# Editing a minibinder against a DUF1993 protein

The target is a DUF1993 domain-containing protein from Betaproteobacteria.

Target sequence: MSLSMYQATVPPFRSMLKNLQAVMAKAEAHCEARKIDPAAFLNSRLYPDMLPFTSQVQIASDNVKGAAGRLSGAEIPKFEDTEKSFPELQARIDKTIAFLDTLTEAQFEGADKRDIVLQLRDRKLDFKGADYLTLWAIPNIYFHITTAYARSRRTHPRHDRGLGRGGFCDSASLRAE

Starting binder: HYDDDDDEDDRDADYDLEYQSRGQKAFRKAMRKPVRKAKKKGASLAEIVQALPKAVKKFLFKN

Computed backbone of the complex, before any changes:
Amino acid sequence: MSLSMYQATVPPFRSMLKNLQAVMAKAEAHCEARKIDPAAFLNSRLYPDMLPFTSQVQIASDNVKGAAGRLSGAEIPKFEDTEKSFPELQARIDKTIAFLDTLTEAQFEGADKRDIVLQLRDRKLDFKGADYLTLWAIPNIYFHITTAYARSRRTHPRHDRGLGRGGFCDSASLRAE
Amino acid sequence: HYDDDDDEDDRDADYDLEYQSRGQKAFRKAMRKPVRKAKKKGASLAEIVQALPKAVKKFLFKN
């Protein structure tokens, strides 16, 4: 029997956000242990042309609430991009999870075949809901979570090996639950 | 049939499309391949969603 669109969307999204919260908690503890200014960490970039850690978290939150809203038909809550601390980012993710918890299975009926249109700056992307979920929404959410994880760990061999690498597969984007 | 292209959606698309385009496009392309392969084999939505974390791990450890 196939998974409903609700079960394919809300529980996996909640799990991804919980994993992001664990990544942030570890990053915060790392800053405390190493006497790193949290603000400096949050404004850091994995690469010069990539957005800072704070932006990665905010965009992951936006992708989750936007996708869940488009697939359910619910009004998408608007979150200001004002966070400057780990507790504020945790609160943003809590609000995103709270929005997911307002959604019902009935709201996702027919969502697999729903027409989803994304208007980008210079083009339009058209999806059916199931394709939108699996080809656009989930991959983008994972990208931002794994980019935040990589920055918090600094485990990429080309940049910094001082942080170590334990727990990536256990705590972040590779756990669907 | 309402118009849903609010500023909220533009914000998501703008960041994801332009700022991260090369690395993010490569990531999406790497995820698309196993999804489309699974669909050709008749995989259910559940099987596709459950396979995505493994595809992410494979992509990250490719380099």

All structures and binding outcomes here are computed predictions, not measurements.

## Design 1: L52Q

L52, in the binder's third helix, packs against target I138. L52Q is predicted to be roughly binding-neutral and is not kept. In a shifted pose, glutamine still packs on I138 and adds a hydrogen bond to the target's T134 backbone, which may offset its lower hydrophobicity.

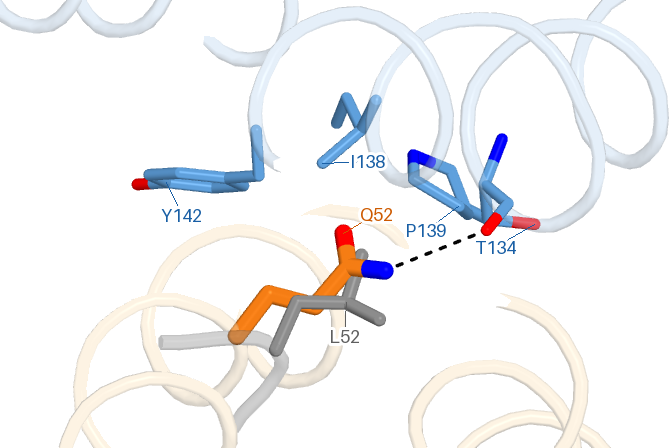
L52Q near target T134 and I138, with the old side chain gray, the new one orange and target residues blue. Each close-up shows one of several predicted models, with close polar atoms joined by dashes; the discussion ignores those that don't recur across predictions.

## Design 2: D12S

Binder D12, in helix 1, lies near the like-charged target D62. With D12S, the modelled grip stays about as it was, so the edit is dropped. Serine only grazes D62, while binder L17 gains target L118 and W136. The charge repulsion apparently costs little.

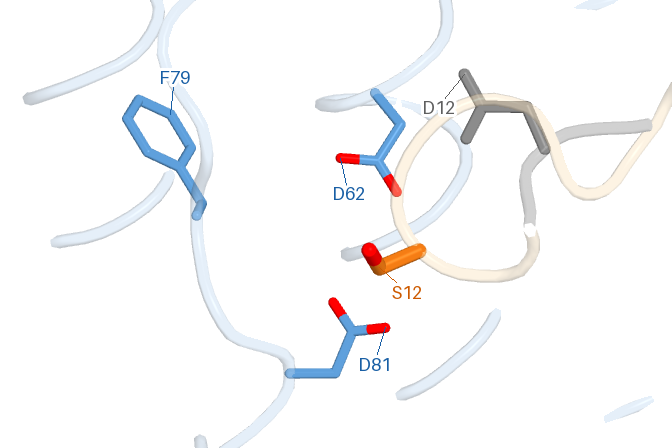
D12S near target D62, F79 and D81, with the old binder laid onto the new pose.

## Design 3: D12R, L52W, P53F

Binder D12 sits near target D62, while L52 and P53 rest on target I138 and L174. Following these edits, predicted binding is reduced. No reliable pose emerges. Adjacent aromatics may crowd helix 3, but no single edit can be blamed.

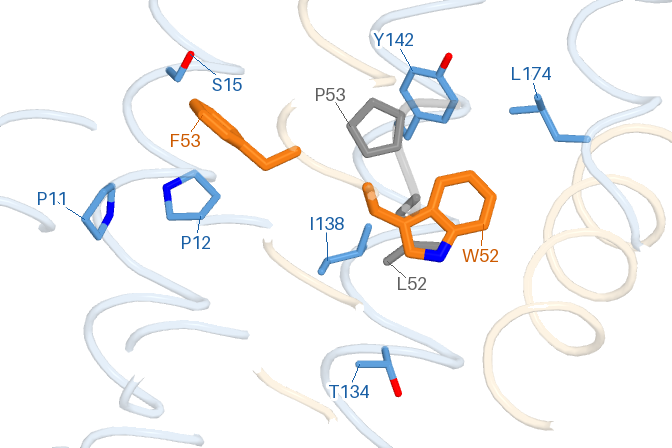
L52W and P53F near target I138, Y142 and L174.

## Design 4: D9E, Y15K, R32H

Binder D9 forms a salt bridge with target R70, Y15 lies against target L51 and I59, and R32, in helix 2, rests on target L135. If the binder takes on these edits, its engagement will likely be about the same. They are not adopted.

The pose moves and the salt bridge disappears. K15 retains I59, and H32 both packs on L135 and hydrogen-bonds to its backbone. Gains and losses may cancel.

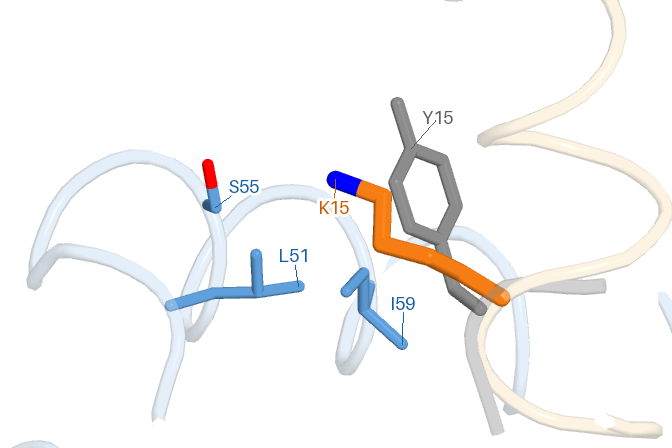
Y15K near target L51, S55 and I59.

## Design 5: D16L, I48N, K57Y

Binder D16 hydrogen-bonds to target H144, I48 packs on target T134, and K57 brushes target C169. Once these edits are made, the predicted interaction is undermined, and the binder cannot be placed with confidence. Leucine cannot supply D16's hydrogen bond and asparagine is more polar than isoleucine, so either could contribute.

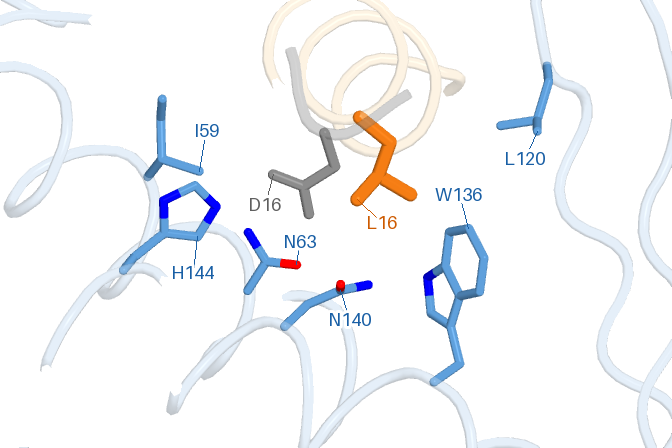
D16L near target N63, N140 and H144.

## Design 6: Y15I, R32L, L52Q

In the starting binder, Y15 contacts target L51 and I59, R32 contacts target L135, and L52 contacts target I138. The three edits are a predicted gain for binding and give the best design so far.

In an adjusted pose, I15 and L32 meet I59 and L135, pairing hydrophobic side chains. Q52 again bonds to the T134 backbone, while binder V49 loses I138. Since L52Q alone was neutral, the gain probably needs at least one of the other edits.

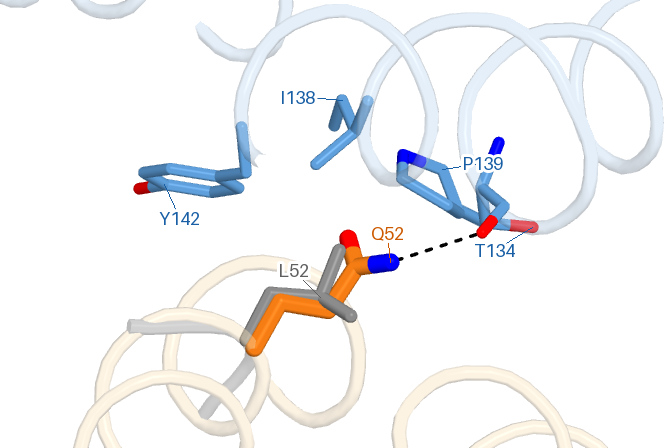
L52Q near target T134, I138 and Y142.

## Design 7: P53A

Binder P53 now only skims target Y142. The binder is altered by P53A, and its modelled grip tightens, making this the best design so far.

Alanine makes just light contact with target Y142 and C169. Farther off, binder R11 gains salt bridges to target D62 and D81, and binder E8 meets target K78. Proline lacks the backbone NH that a helix uses for hydrogen bonding, so alanine may help by making helix 3 more regular.

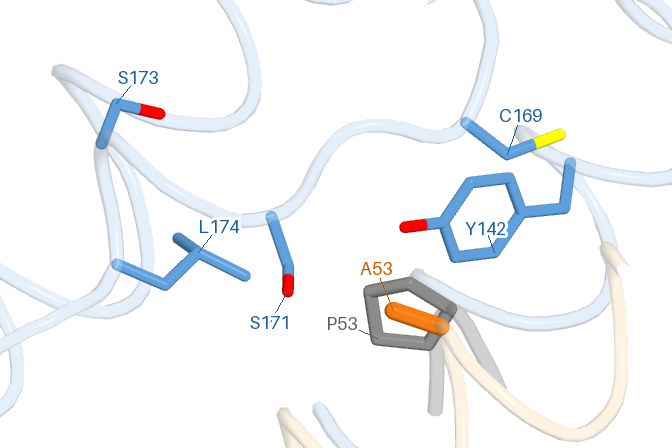
P53A near target Y142, C169 and L174.

## Design 8: R11K, R28Y, I48R

Binder R11 pairs with target D62 and D81, R28 hydrogen-bonds to target N140, and I48 rests on target T134. Following these edits, predicted binding is sharply reduced.

Y28 keeps the N140 bond and adds packing, and R48 forms a salt bridge with target D131. However, the pose shifts, K11 holds no lasting contact, and binder E8, I15 and D16 each lose one. The local gains seem to come at the expense of helix 1.

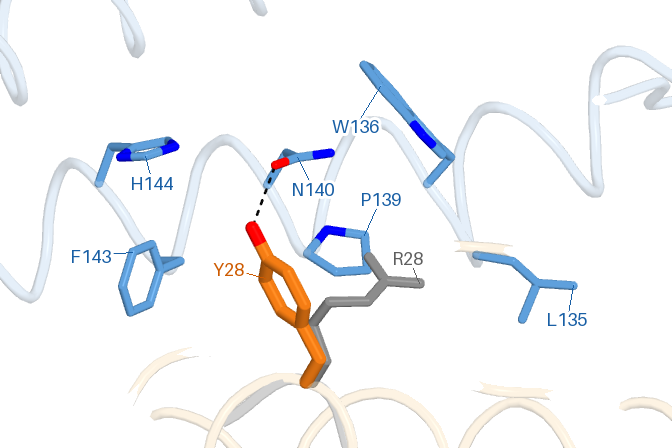
R28Y near target P139, N140 and F143.

## Design 9: D12E, L17V, S21P, F61V

Binder D12 lies against target D62 and N63, L17 against target L120, L125 and W136, and the loop residue S21 against target D49 and M50. F61 has no stable partner. With these edits, engagement will likely be impaired.

In the altered pose, E12 moves to W136, P21 keeps only M50, and V17 and V61 make no steady contact. Valine may be too short to reach leucine's hydrophobic patch, though the edits are not separated.

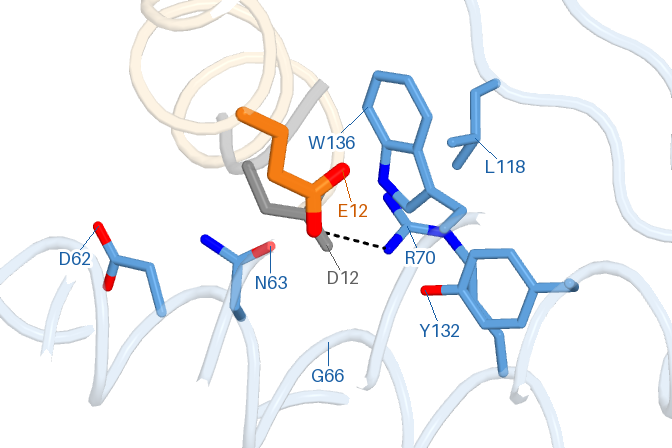
D12E near target D62, N63 and W136.

## Design 10: E18F, V49L, K57Q, F59W

Binder E18 grazes target R121, V49 packs on target L174, K57 packs on target C169, and F59 has no regular contact. Once these edits are made, the predicted interaction is strengthened. All four carry forward in the best design so far.

F18 lies on target L120 and L49 reaches target A8 and I138, while Q57 and W59 add little contact. The new hydrophobic packing plausibly outweighs losses elsewhere, including binder L45's contact with target M5.

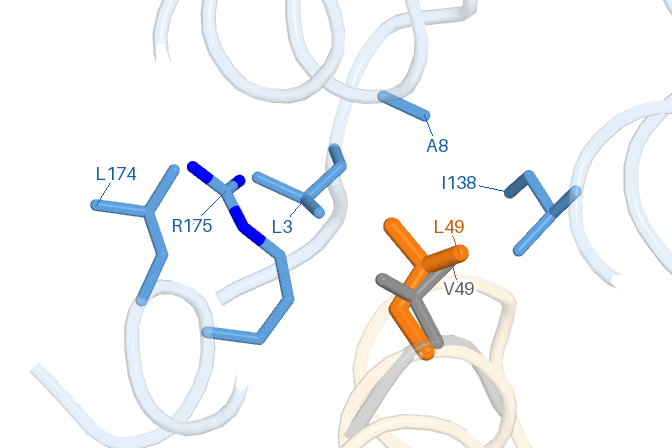
V49L near target A8, I138 and L174.

## Design 11: D10A, S21M, N63Q

Binder D10 brushes target L120, S21 rests on target D49, and the backbone of the terminal N63 hydrogen-bonds to target R153. These edits are a predicted loss for binding.

A10 and M21 hold no contact, and Q63 only skims target R153 and R154. As the pose moves, binder F18 leaves L120, and binder R22 and R28 lose hydrogen bonds to target D49 and L135. Any of these losses could matter.

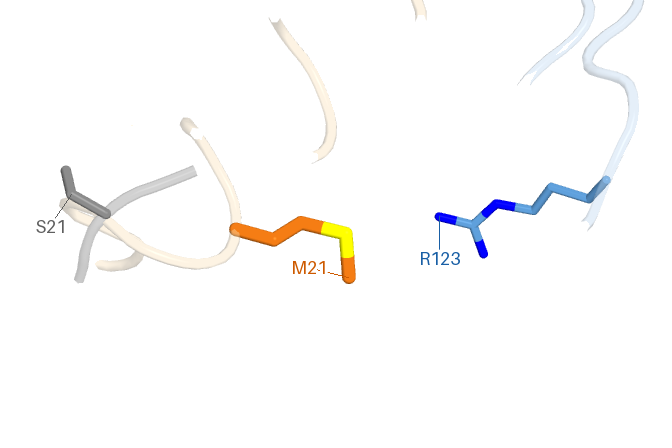
S21M near target R123, with the old binder laid onto the new pose.

## Design 12: N63Q

Binder N63 bonds through its backbone to target R153. With N63Q alone, the modelled grip is essentially unchanged, and the edit is set aside. The bond disappears, while binder F61 picks up target R165. This terminal bond looks dispensable, which points to D10A or S21M in design 11.

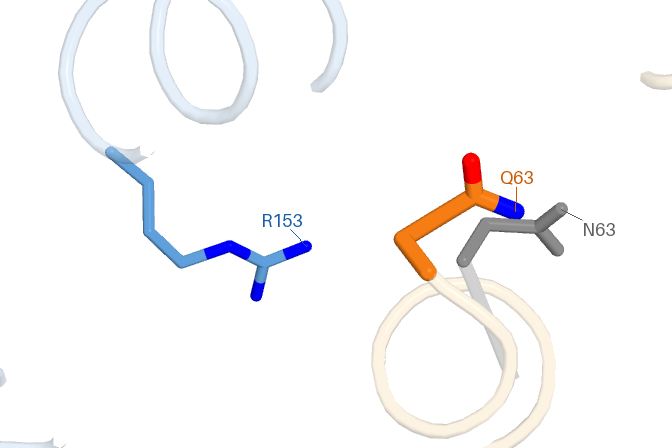
N63Q near target R153.

## Design 13: Y2D, S21M, Q24H

Binder Y2 has no steady partner, S21 contacts target D49, and Q24 packs on target F143. Following these edits, predicted binding is reduced.

D2 stays free, H24 keeps F143, and M21 moves to target M50. The pose shifts, and binder R22 and R28 lose the same bonds as in design 11. Suspicion falls on the shared edit, S21M.

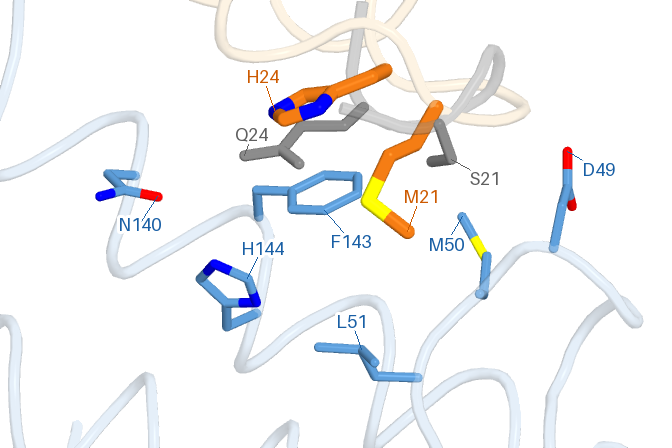
S21M and Q24H near target D49, M50 and F143.

## Design 14: D10E, Y19F, V56A

Binder D10 grazes target L120, Y19 makes no consistent contact, and V56 sits against target Y142. If the binder takes on these edits, its engagement will likely be impaired.

E10 and F19 have no steady partners, and A56 still meets Y142. Alanine may cover that ring less well, but the contacts, which include gains elsewhere, do not explain the result.

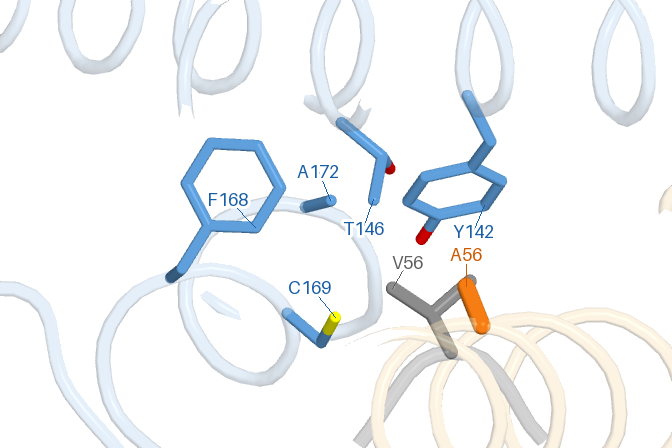
V56A near target Y142, T146 and F168.

## Design 15: Y19E, F27Y, L49V

Binder Y19 is unengaged, F27 packs on target Y142, F143 and T146, and L49 packs on target A8 and I138. Once these edits are made, the predicted interaction is undermined.

E19 gains a salt bridge to target R121. Y27 hydrogen-bonds to the target backbone at P139 and F143 but leaves T146 as the pose shifts, and V49 hardly reaches A8 or I138. The new polar contacts may not repay the lost packing.

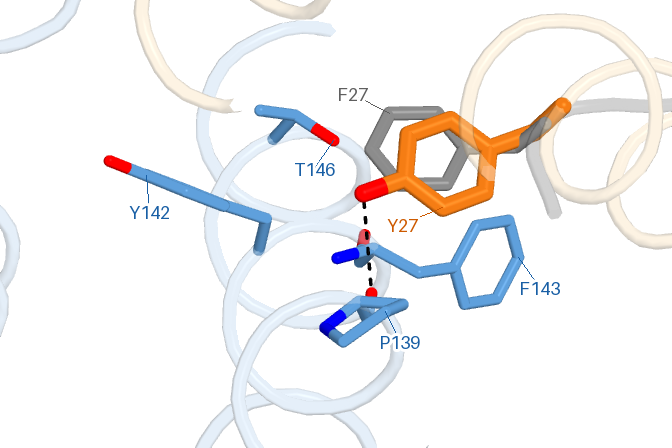
F27Y near target P139, Y142, F143 and T146.

## Design 16: D9S, R11M, F27R, K39E

Binder D9 and R11 now lack stable contacts. F27 lies on target Y142, F143 and T146, and K39 forms a salt bridge with target D131 while contacting T134 and L135. These edits are a large predicted loss for binding.

In a shifted pose, S9 stays free and M11 finds target L120. R27 hydrogen-bonds to target T146 and T147 but loses Y142, while E39 faces the like-charged D131. A charge in the aromatic patch and a salt bridge turned repulsive are both plausible causes.

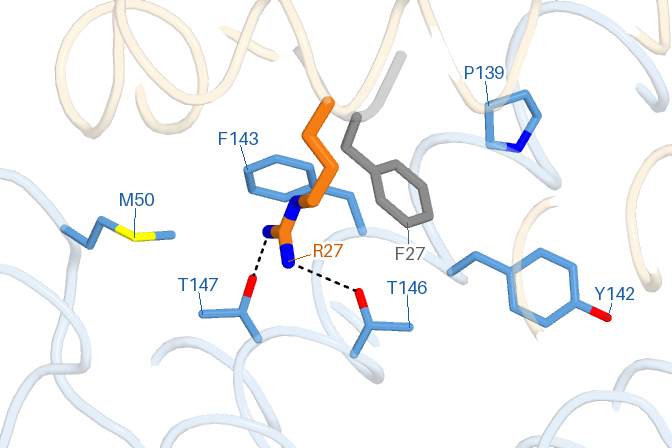
F27R near target Y142, F143, T146 and T147.

## Design 17: S21M

Binder S21 sits against target D49, in the loop before helix 2. The binder is altered by S21M alone, and its modelled grip loosens.

Methionine finds no steady partner, the pose moves, and binder R22 loses its backbone hydrogen bond to D49, as in both earlier S21M designs. A small serine probably lets this loop settle against the target.

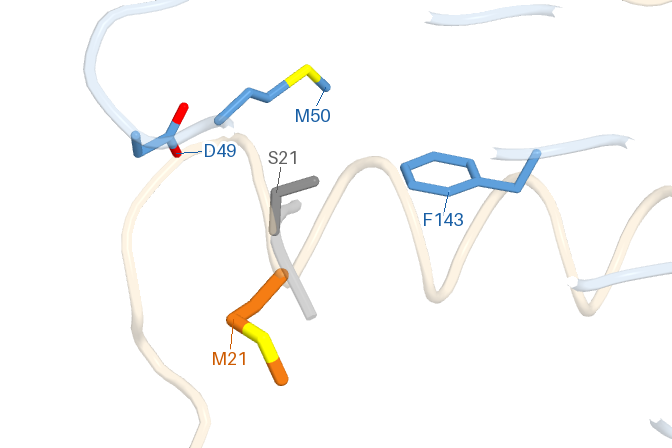
S21M near target D49, M50 and F143.

## The final design

Design 10 is the best overall, carrying Y15I, E18F, R32L, V49L, L52Q, P53A, K57Q and F59W. Its interface is modelled confidently, and its predicted binding is far better than the starting binder's.

Final binder: HYDDDDDEDDRDADIDLFYQSRGQKAFRKAMLKPVRKAKKKGASLAEILQAQAKAVQKWLFKN

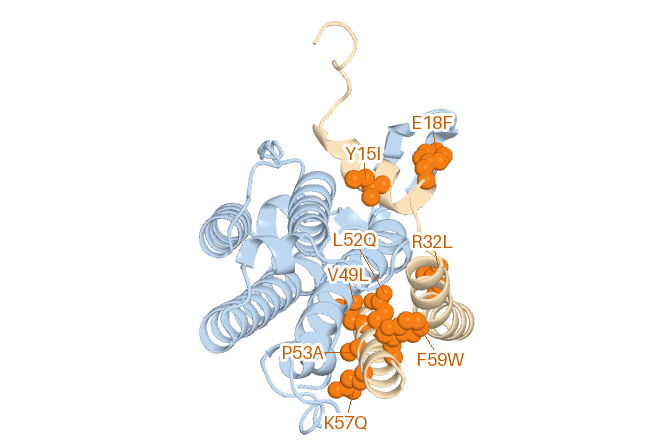
The final complex, with the target pale blue, the binder pale orange and side chains that differ from the start as orange spheres.

## What this target wants from a binder

The predictions favor hydrophobic packing along the target's helical surface from T134 to T146. Binder F27, M31 and V56 gather around target Y142, L32 and V35 cover target L135, I48 rests on target T134, and L49 reaches target A8 and I138. From helix 1, binder I15 meets target I59, while L17 and F18 meet target L120.

The favored polar contacts are binder D16 with target N63 and H144, binder R28 with target N140 and the L135 backbone, and binder K39 with target D131. Alanine is preferred to proline at binder position 53, and serine to methionine at 21. Glutamine is tolerated at binder positions 52 and 63.

The predictions argue against methionine at binder position 21. They also caution against arginine at 27, an acid at 39, paired aromatics at 52 and 53, and shorter side chains at 17, 49 or 56, although these appear only in combined edits. Extra hydrogen bonds or salt bridges do not reliably improve predicted binding when existing contacts are lost.